# Substitutions in an antibody Fv directed at triose-phosphate isomerase

The target is *Helicobacter pylori* triose-phosphate isomerase: LKIHTLLIGHSERRVLLKESPSFLKEKFDFFKDKNFKIVYCIGEELITREKGFKAVKEFLSEQLETIDLNYSNLIVAYEPIWAIGTKKSASLEDIYLTHGFLKQILNQKTPLLYGGSVNAQNAKEILGIDSVDGLLIGSASWELENFKTIISFL

The starting binder is an antibody Fv: VH: QVHLVQSGAEVKEPGSSVTVSCKASGGSFDDSYFSWVRQAPGQGLEWMGGIDLPLDYATSAQRFQGRVTFTADESTTTVYMDLSSLRSDDTAVYYCARREFRLGGSDDSSSGGTEVSWGQGTLVTVSS VL: EIVMTQSPATLSLSSGERATLSCRASRSINKYLAWYQQKPGQAPRLLIYDASKLATGFSARFAGSGSGTEFTLTISSLQSEDSAIYYCQQYNPDGPYTFGQGTKVEIK

The predicted pose of the binder on its target:
Amino acid sequence: LKIHTLLIGHSERRVLLKESPSFLKEKFDFFKDKNFKIVYCIGEELITREKGFKAVKEFLSEQLETIDLNYSNLIVAYEPIWAIGTKKSASLEDIYLTHGFLKQILNQKTPLLYGGSVNAQNAKEILGIDSVDGLLIGSASWELENFKTIISFL
Amino acid sequence: QVHLVQSGAEVKEPGSSVTVSCKASGGSFDDSYFSWVRQAPGQGLEWMGGIDLPLDYATSAQRFQGRVTFTADESTTTVYMDLSSLRSDDTAVYYCARREFRLGGSDDSSSGGTEVSWGQGTLVTVSS
Amino acid sequence: EIVMTQSPATLSLSSGERATLSCRASRSINKYLAWYQQKPGQAPRLLIYDASKLATGFSARFAGSGSGTEFTLTISSLQSEDSAIYYCQQYNPDGPYTFGQGTKVEIK
Repeated sequence: LKIHTLLIGHSERRVLLKESPSFLKEKFDFFKDKNFKIVYCIGEELITREKGFKAVKEFLSEQLETIDLNYSNLIVAYEPIWAIGTKKSASLEDIYLTHGFLKQILNQKTPLLYGGSVNAQNAKEILGIDSVDGLLIGSASWELENFKTIISFL
Repeated sequence: QVHLVQSGAEVKEPGSSVTVSCKASGGSFDDSYFSWVRQAPGQGLEWMGGIDLPLDYATSAQRFQGRVTFTADESTTTVYMDLSSLRSDDTAVYYCARREFRLGGSDDSSSGGTEVSWGQGTLVTVSS
Repeated sequence: EIVMTQSPATLSLSSGERATLSCRASRSINKYLAWYQQKPGQAPRLLIYDASKLATGFSARFAGSGSGTEFTLTISSLQSEDSAIYYCQQYNPDGPYTFGQGTKVEIK
């Protein structure tokens, strides 16, 4: 079994494995050259969010500058670190603001997913936001579960 | 304390334009959504549009598209509504209203409310 | 554009009675519904937000309920100062926002 979809920049790898922007760029470019579908994950820590939305915008912009945003097989997933695995999702307003901002940066054709603590109760509400193209569910395992999650969305 | 002070009443001729200003004090100007709402004599409230300052993005109600522009000046904490090609049925009181976004995460429904502040209103009369 | 429809147009009741005002959205607006109270010559006042949360400065006699497309404002014991026009407004995050046409509440 060969998997052609890859998750890059997930919070676990950024925070726990300390993967730097330069390392992530190298990984991205390597798999881009192999025509992988890449789900590039971005998300701020709580300390950044506590500084306000301007700080969040700057932080996420820097994470996006790492990679080629014009890559045709790129998918971006917004997963605020403080919402992962906490049973708390960002509010619909938080998602609206953050996804609204990200859509101003991303290529119009690039899908943008939300991946906080999504459940059956909030999934339809989150998908009702125009700037949310889909959901990233089940972030505990970044290989098979993330692939299955992307397929269940699509 | 959040306060909104609007510019004074205006009398305009058909075909002209009007700009109503709304100066905000208090709160976080940059974290606000400003709406413009008008009320013709004896009529209900009509949302005209607004400006989302966090996203620097304006929307307008479909019936005003092409005639209304919303802008903001961060340095003076003032928002503006410009309505062009005025006609007699544009005679109304024009209100600005401010809603401050709160970044959530840990801010559930249990404590912070979203307060909405209204300006005092600006009467615009379009003579026939 | 989301159309907001209020009923009844006028509600005429005696002091102490329970008033029930309805607001219907043409498509789901989740919980993003506000109720405003407006008295003659005054700007509207926010009364209820997020469908059910009471704004500062209003009595617990006012309660909002509903989600999706059907919403209700209840005044449990009508007082003379509650005579006003009540508007519902949707503010779904993607906008645009819209108001209902209003319900006038009168004390007999």

Binder residues carry the prefix H: (heavy chain) or L: (light chain), and target residues carry none. Numbering is sequential along each chain.

The site centres on a target helix bearing acidic Glu93 and Asp94, followed by a largely nonpolar patch of Tyr96, Leu97, Gly100 and Phe101. The heavy chain also reaches Phe53, and the light chain reaches Glu125, Ile129 and Asp130. All structures and outcomes here are computed, and none has been tested experimentally. Each mutant is built from and compared with the incumbent, the best design so far.

## H:p.Leu55Gln/L:p.Tyr32Ile

H:Leu55, in CDR-H2, rests on Tyr96, Leu97, Gly100 and Phe101, and its backbone hydrogen-bonds to Gln104. L:Tyr32, in CDR-L1, lies against Leu92 and Glu93. Altering both greatly loosens the predicted grip, so the starting design stays. No reliable pose emerges. A polar amide may suit the nonpolar patch poorly, but either substitution could be responsible.

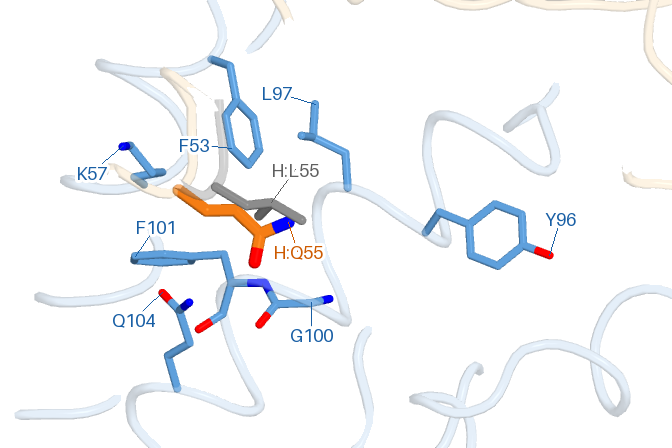
H:p.Leu55Gln beside Tyr96, Leu97 and Phe101, with the old side chain gray, the new one orange and target residues blue. These views use one predicted model apiece and draw its polar contacts as dashes; the text counts only contacts that most of the models share.

## H:p.Leu103Ala

H:Leu103, in CDR-H3, contacts Gly52 and Phe53. Compared with the incumbent, the alanine mutant is predicted to bind about equally, and it is not adopted. Alanine only grazes Arg49 and Glu50, suggesting that the leucine's packing contributes little at this stage.

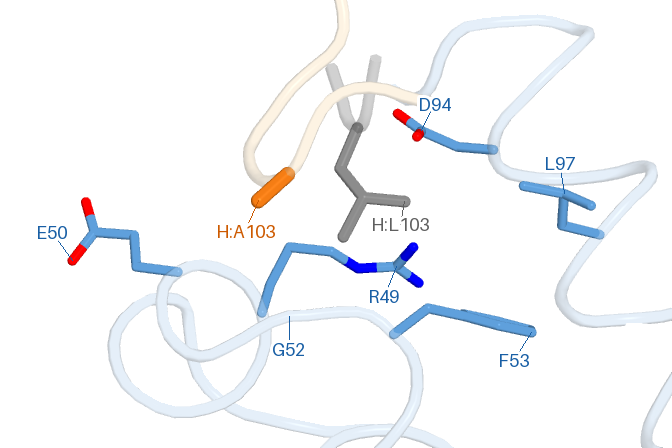
H:p.Leu103Ala with Arg49, Glu50, Gly52 and Phe53.

## H:p.Leu55Phe

An aromatic ring replaces the leucine on the nonpolar patch. The modelled grip loosens sharply, and the mutant is discarded. It cannot be placed confidently on the target. Because phenylalanine is also hydrophobic, this lone substitution suggests that size and shape matter here.

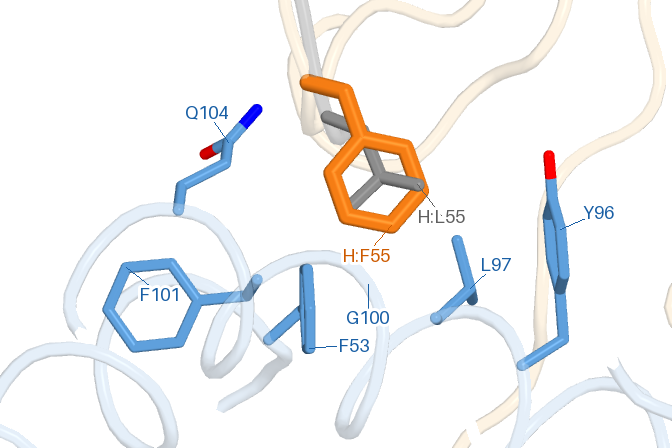
H:p.Leu55Phe with Tyr96, Leu97, Gly100 and Phe101.

## H:p.Leu55Phe/H:p.Gly104Ile/L:p.Tyr32Glu/L:p.Pro93Asn

The same substitution is joined by changes at H:Gly104, whose backbone bonds to Asp94, at L:Tyr32, beside Leu92 and Glu93, and at L:Pro93, which meets Tyr96 from CDR-L3. Carrying all four, the binder forms a far weaker predicted interaction than the incumbent, which stands. The pose is uncertain, and the phenylalanine alone could explain the loss.

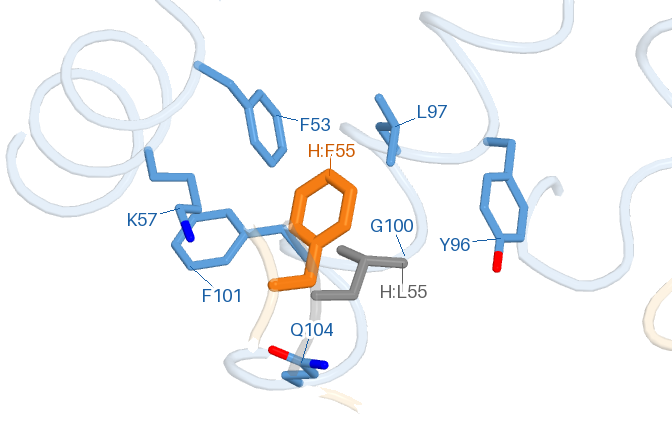
H:p.Leu55Phe near Tyr96, Leu97 and Phe101, with the mutant laid onto the earlier pose.

## H:p.Leu55Asn/H:p.Phe101Leu

H:Phe101, in CDR-H3, covers Glu93 and shares Leu97 with H:Leu55. The double mutant is expected to bind much less avidly than the incumbent and is dropped. There is no dependable pose, though both replacements plausibly weaken packing around Leu97.

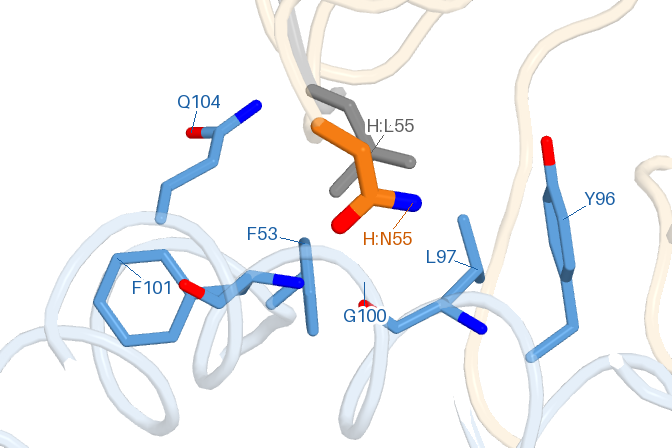
H:p.Leu55Asn with Tyr96, Leu97 and Gln104.

## H:p.Arg102Tyr/L:p.Asp94Leu

H:Arg102, in CDR-H3, only brushes Asp94. L:Asp94, in CDR-L3, touches Ile129 and Asp130, bonding to the latter's backbone despite their like charges. Together, the substitutions compromise predicted affinity and are not kept. H:Tyr102 makes little contact, while L:Leu94 lies on Gly128 and Ile129. Losing the hydrogen bond may cost more than this packing returns, but the two changes cannot be separated.

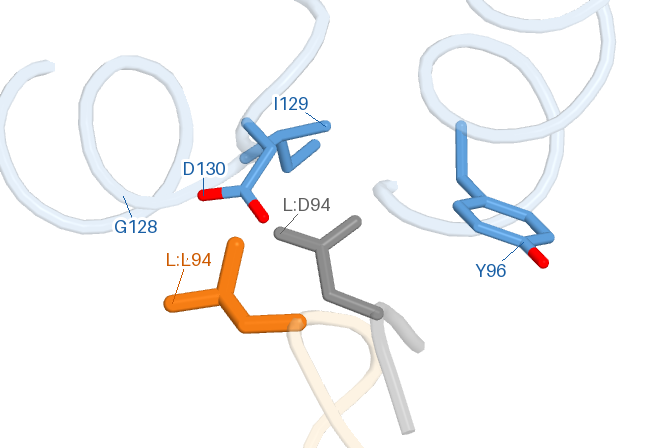
L:p.Asp94Leu with Gly128, Ile129 and Asp130.

## H:p.Asp52Asn/H:p.Phe101Arg/H:p.Ser106Asp/L:p.Pro93Ile

H:Asp52, in CDR-H2, hydrogen-bonds to Tyr96, which L:Pro93 also touches. H:Phe101 covers Glu93 and Leu97, and H:Ser106 skims Lys88. Altering these four loosens the computed grip, leaving the incumbent in place.

H:Arg101 forms a salt bridge with Asp94 but approaches the positive Arg49. H:Asn52 loses the hydrogen bond, H:Asp106 finds no steady partner, and L:Ile93 adds Leu92. Elsewhere, H:Tyr33 gains a bond to Glu93, but some packing on Phe53, Glu125 and Ile129 disappears. Repulsion and lost contacts may outweigh the gains.

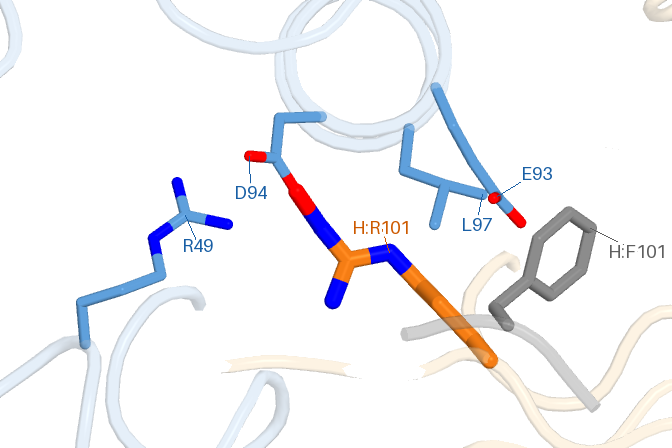
H:p.Phe101Arg with Arg49, Glu93, Asp94 and Leu97.

## H:p.Leu55Val/L:p.Pro93Gly

Both original residues contact Tyr96, and both replacements are smaller. Against the incumbent, predicted binding is judged far worse, and neither is retained. No trustworthy pose results. Valine may be too short to cover the patch, and glycine may make CDR-L3 more mobile.

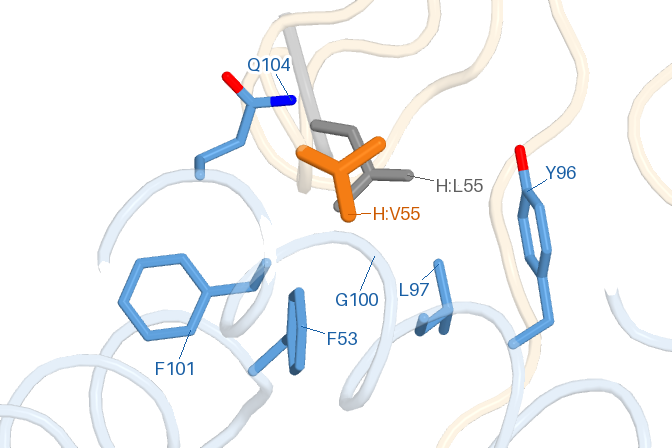
H:p.Leu55Val with Tyr96, Leu97, Gly100 and Phe101.

## H:p.Ser106Tyr

H:Ser106, in CDR-H3, scarcely reaches Lys88. With tyrosine there, the predicted grip tightens, and this mutant becomes the incumbent. The tyrosine lies against Trp82 and Lys88 and hydrogen-bonds to the Trp82 backbone. H:Gly105 and H:Asp107 gain backbone-to-backbone bonds with Ser91 and Ser89, respectively, and H:Leu103 reaches Leu97. The larger side chain probably spans a gap and steadies the surrounding loop.

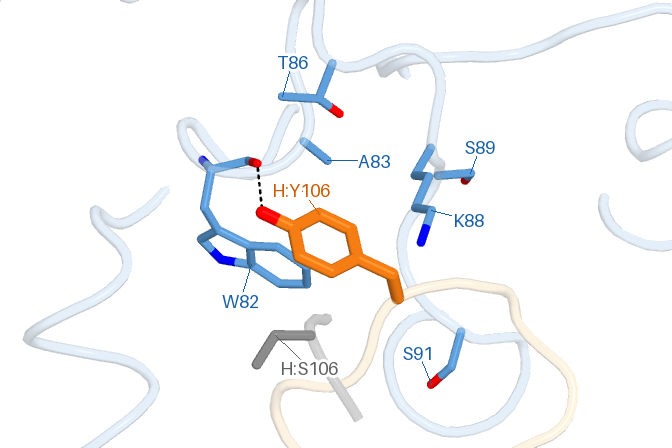
H:p.Ser106Tyr near Trp82, Lys88 and Ser89, with the old binder laid onto the new pose.

## H:p.Leu55Thr/H:p.Gly105Asn

H:Leu55 still covers the nonpolar patch, and the H:Gly105 backbone bonds to Ser91 and Asp94. Carrying both substitutions, the binder forms a much weaker modelled interaction, so the incumbent remains. Without a reliable pose, the reasons are tentative: threonine is shorter and more polar than leucine, and asparagine may resist a conformation that glycine allows.

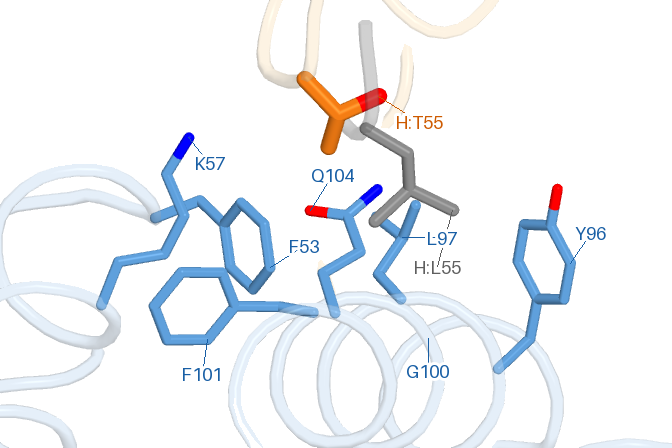
H:p.Leu55Thr near Tyr96, Leu97 and Phe101, with the mutant laid onto the earlier pose.

## H:p.Leu55Phe with H:Tyr106 present

Phenylalanine again replaces the leucine on the nonpolar patch. The mutant is predicted to bind far less avidly than the incumbent and is set aside. Its placement is again uncertain, and the added CDR-H3 contacts apparently cannot compensate.

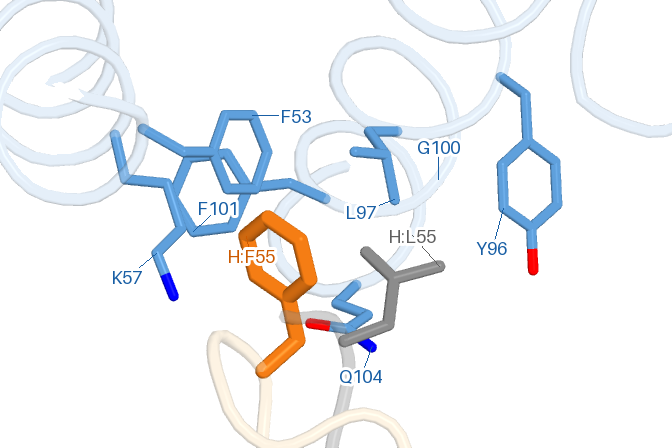
H:p.Leu55Phe near Tyr96, Gly100 and Phe101, with the mutant laid onto the earlier pose.

## H:p.Arg99Lys/L:p.Asp94Tyr

H:Arg99, in CDR-H3, forms a salt bridge with Glu93. L:Asp94 touches Ile129 and bonds to the Asp130 backbone. Introduced together, the substitutions improve predicted affinity, and both are carried forward. H:Lys99 preserves the bridge, while L:Tyr94 settles against Glu93 and Tyr96. Relief of repulsion from Asp130 may help, but the earlier leucine removed that charge too, so the aromatic ring or the differing heavy-chain substitutions probably matter.

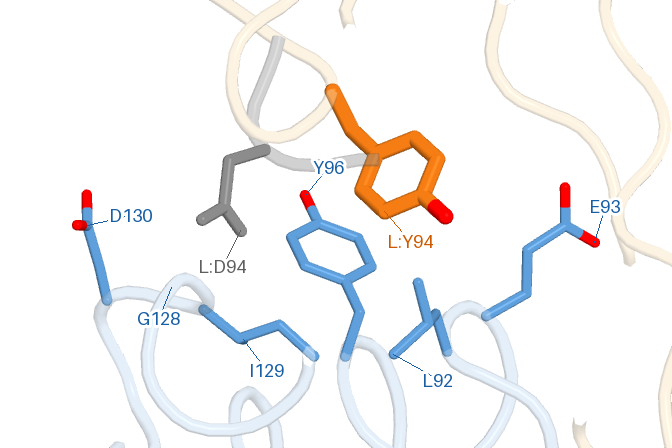
L:p.Asp94Tyr with Glu93, Tyr96, Ile129 and Asp130.

## H:p.Asp31Glu/H:p.Phe101Tyr/H:p.Ser110Tyr/L:p.Pro93Ile

H:Asp31, in CDR-H1, grazes Phe53, and H:Phe101 covers Glu93, Tyr96 and Leu97. H:Ser110, in CDR-H3, has no steady contact, and L:Pro93 now only brushes Tyr96 and Asp130. Altering all four tightens the predicted grip, giving a new incumbent.

H:Glu31 rests on Phe53 and bonds to its backbone, H:Tyr101 keeps the ring's contacts, H:Tyr110 meets Glu93, and L:Ile93 contacts Leu92 and Ile129. H:Asp30 and H:Leu103 gain packing, although H:Asp52 loses its bond to Tyr96. Broader coverage probably explains the gain, but no single substitution can be credited.

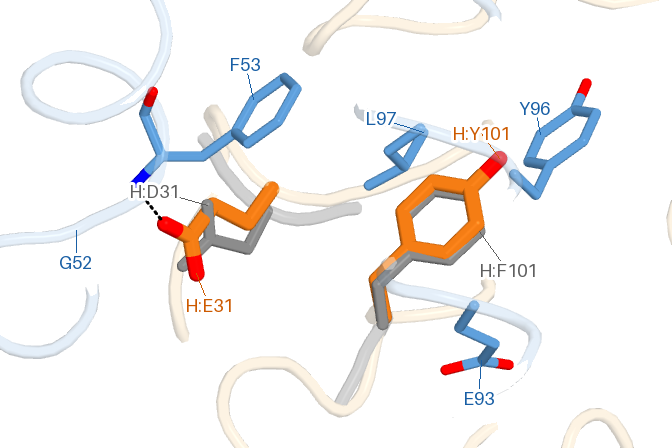
H:p.Phe101Tyr/H:p.Asp31Glu with Phe53, Glu93, Tyr96 and Leu97.

## H:p.Tyr101Arg/H:p.Leu103Phe/H:p.Gly112Thr/L:p.Tyr94Leu

H:Tyr101 covers Glu93, Tyr96 and Leu97, while H:Leu103 spans Phe53, Glu93, Asp94 and Leu97. H:Gly112, in CDR-H3, skims Glu93, and L:Tyr94 now lies on Gly128 and Ile129. Against the incumbent, computed binding is judged far worse, and the mutant is rejected.

H:Arg101 keeps its neighbours and pairs with Glu93, H:Phe103 trades Glu93 and Leu97 for Gly52 and Val56, H:Thr112 has no steady partner, and L:Leu94 moves to Tyr96. The CDR-H3 backbone gains bonds to Arg49, but H:Glu31 loses its bond to Phe53, and Lys54 loses both H:Asp30 packing and a salt bridge to framework H:Glu74. These losses may contribute, though the contacts do not clearly explain so large a drop.

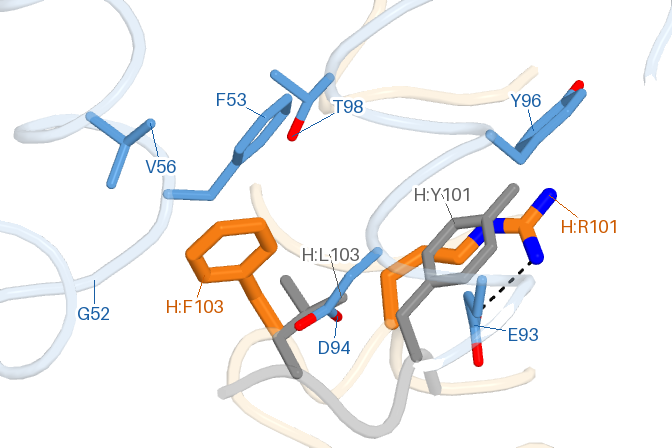
H:p.Leu103Phe/H:p.Tyr101Arg with Phe53, Val56, Glu93 and Tyr96.

## What this target wants from a binder

The best design carries H:p.Asp31Glu/H:p.Arg99Lys/H:p.Phe101Tyr/H:p.Ser106Tyr/H:p.Ser110Tyr/L:p.Pro93Ile/L:p.Asp94Tyr. It is predicted to bind far better than the start, with moderate confidence in its modelled interface.

Its sequence is: VH: QVHLVQSGAEVKEPGSSVTVSCKASGGSFDESYFSWVRQAPGQGLEWMGGIDLPLDYATSAQRFQGRVTFTADESTTTVYMDLSSLRSDDTAVYYCARKEYRLGGYDDSYSGGTEVSWGQGTLVTVSS VL: EIVMTQSPATLSLSSGERATLSCRASRSINKYLAWYQQKPGQAPRLLIYDASKLATGFSARFAGSGSGTEFTLTISSLQSEDSAIYYCQQYNIYGPYTFGQGTKVEIK

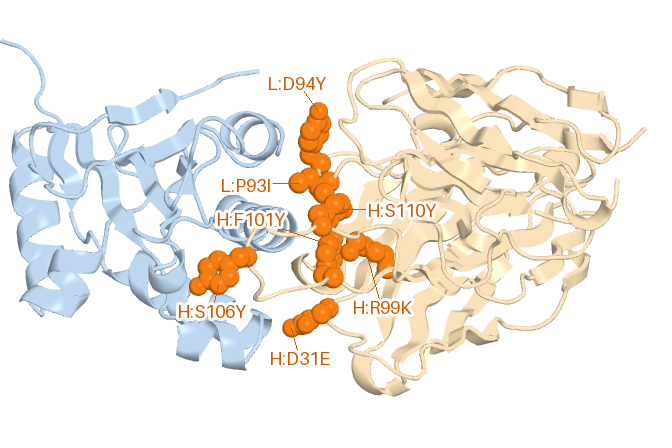
The final complex, with the target pale blue, the binder pale orange and side chains that differ from the start as orange spheres.

The predictions favor leucine at H:55 on the nonpolar patch. Phenylalanine alone is very damaging, and every mutant with a smaller or polar residue there also fares badly, although each carries another change. In CDR-H3, they favor tyrosine at H:106 against Trp82 and Lys88, the only gain traced to one substitution.

With less certainty, they favor a positive charge at H:99 facing Glu93, an aromatic ring at H:101, and glycines at H:104 and H:105, whose backbones bond to Asp94. H:Glu31, H:Tyr110, L:Ile93 and L:Tyr94 extend the packing, but are supported only in combination. Arginine at H:101 and leucine at L:94 appear only in multiple mutants with weaker predicted binding, so both are provisionally best avoided.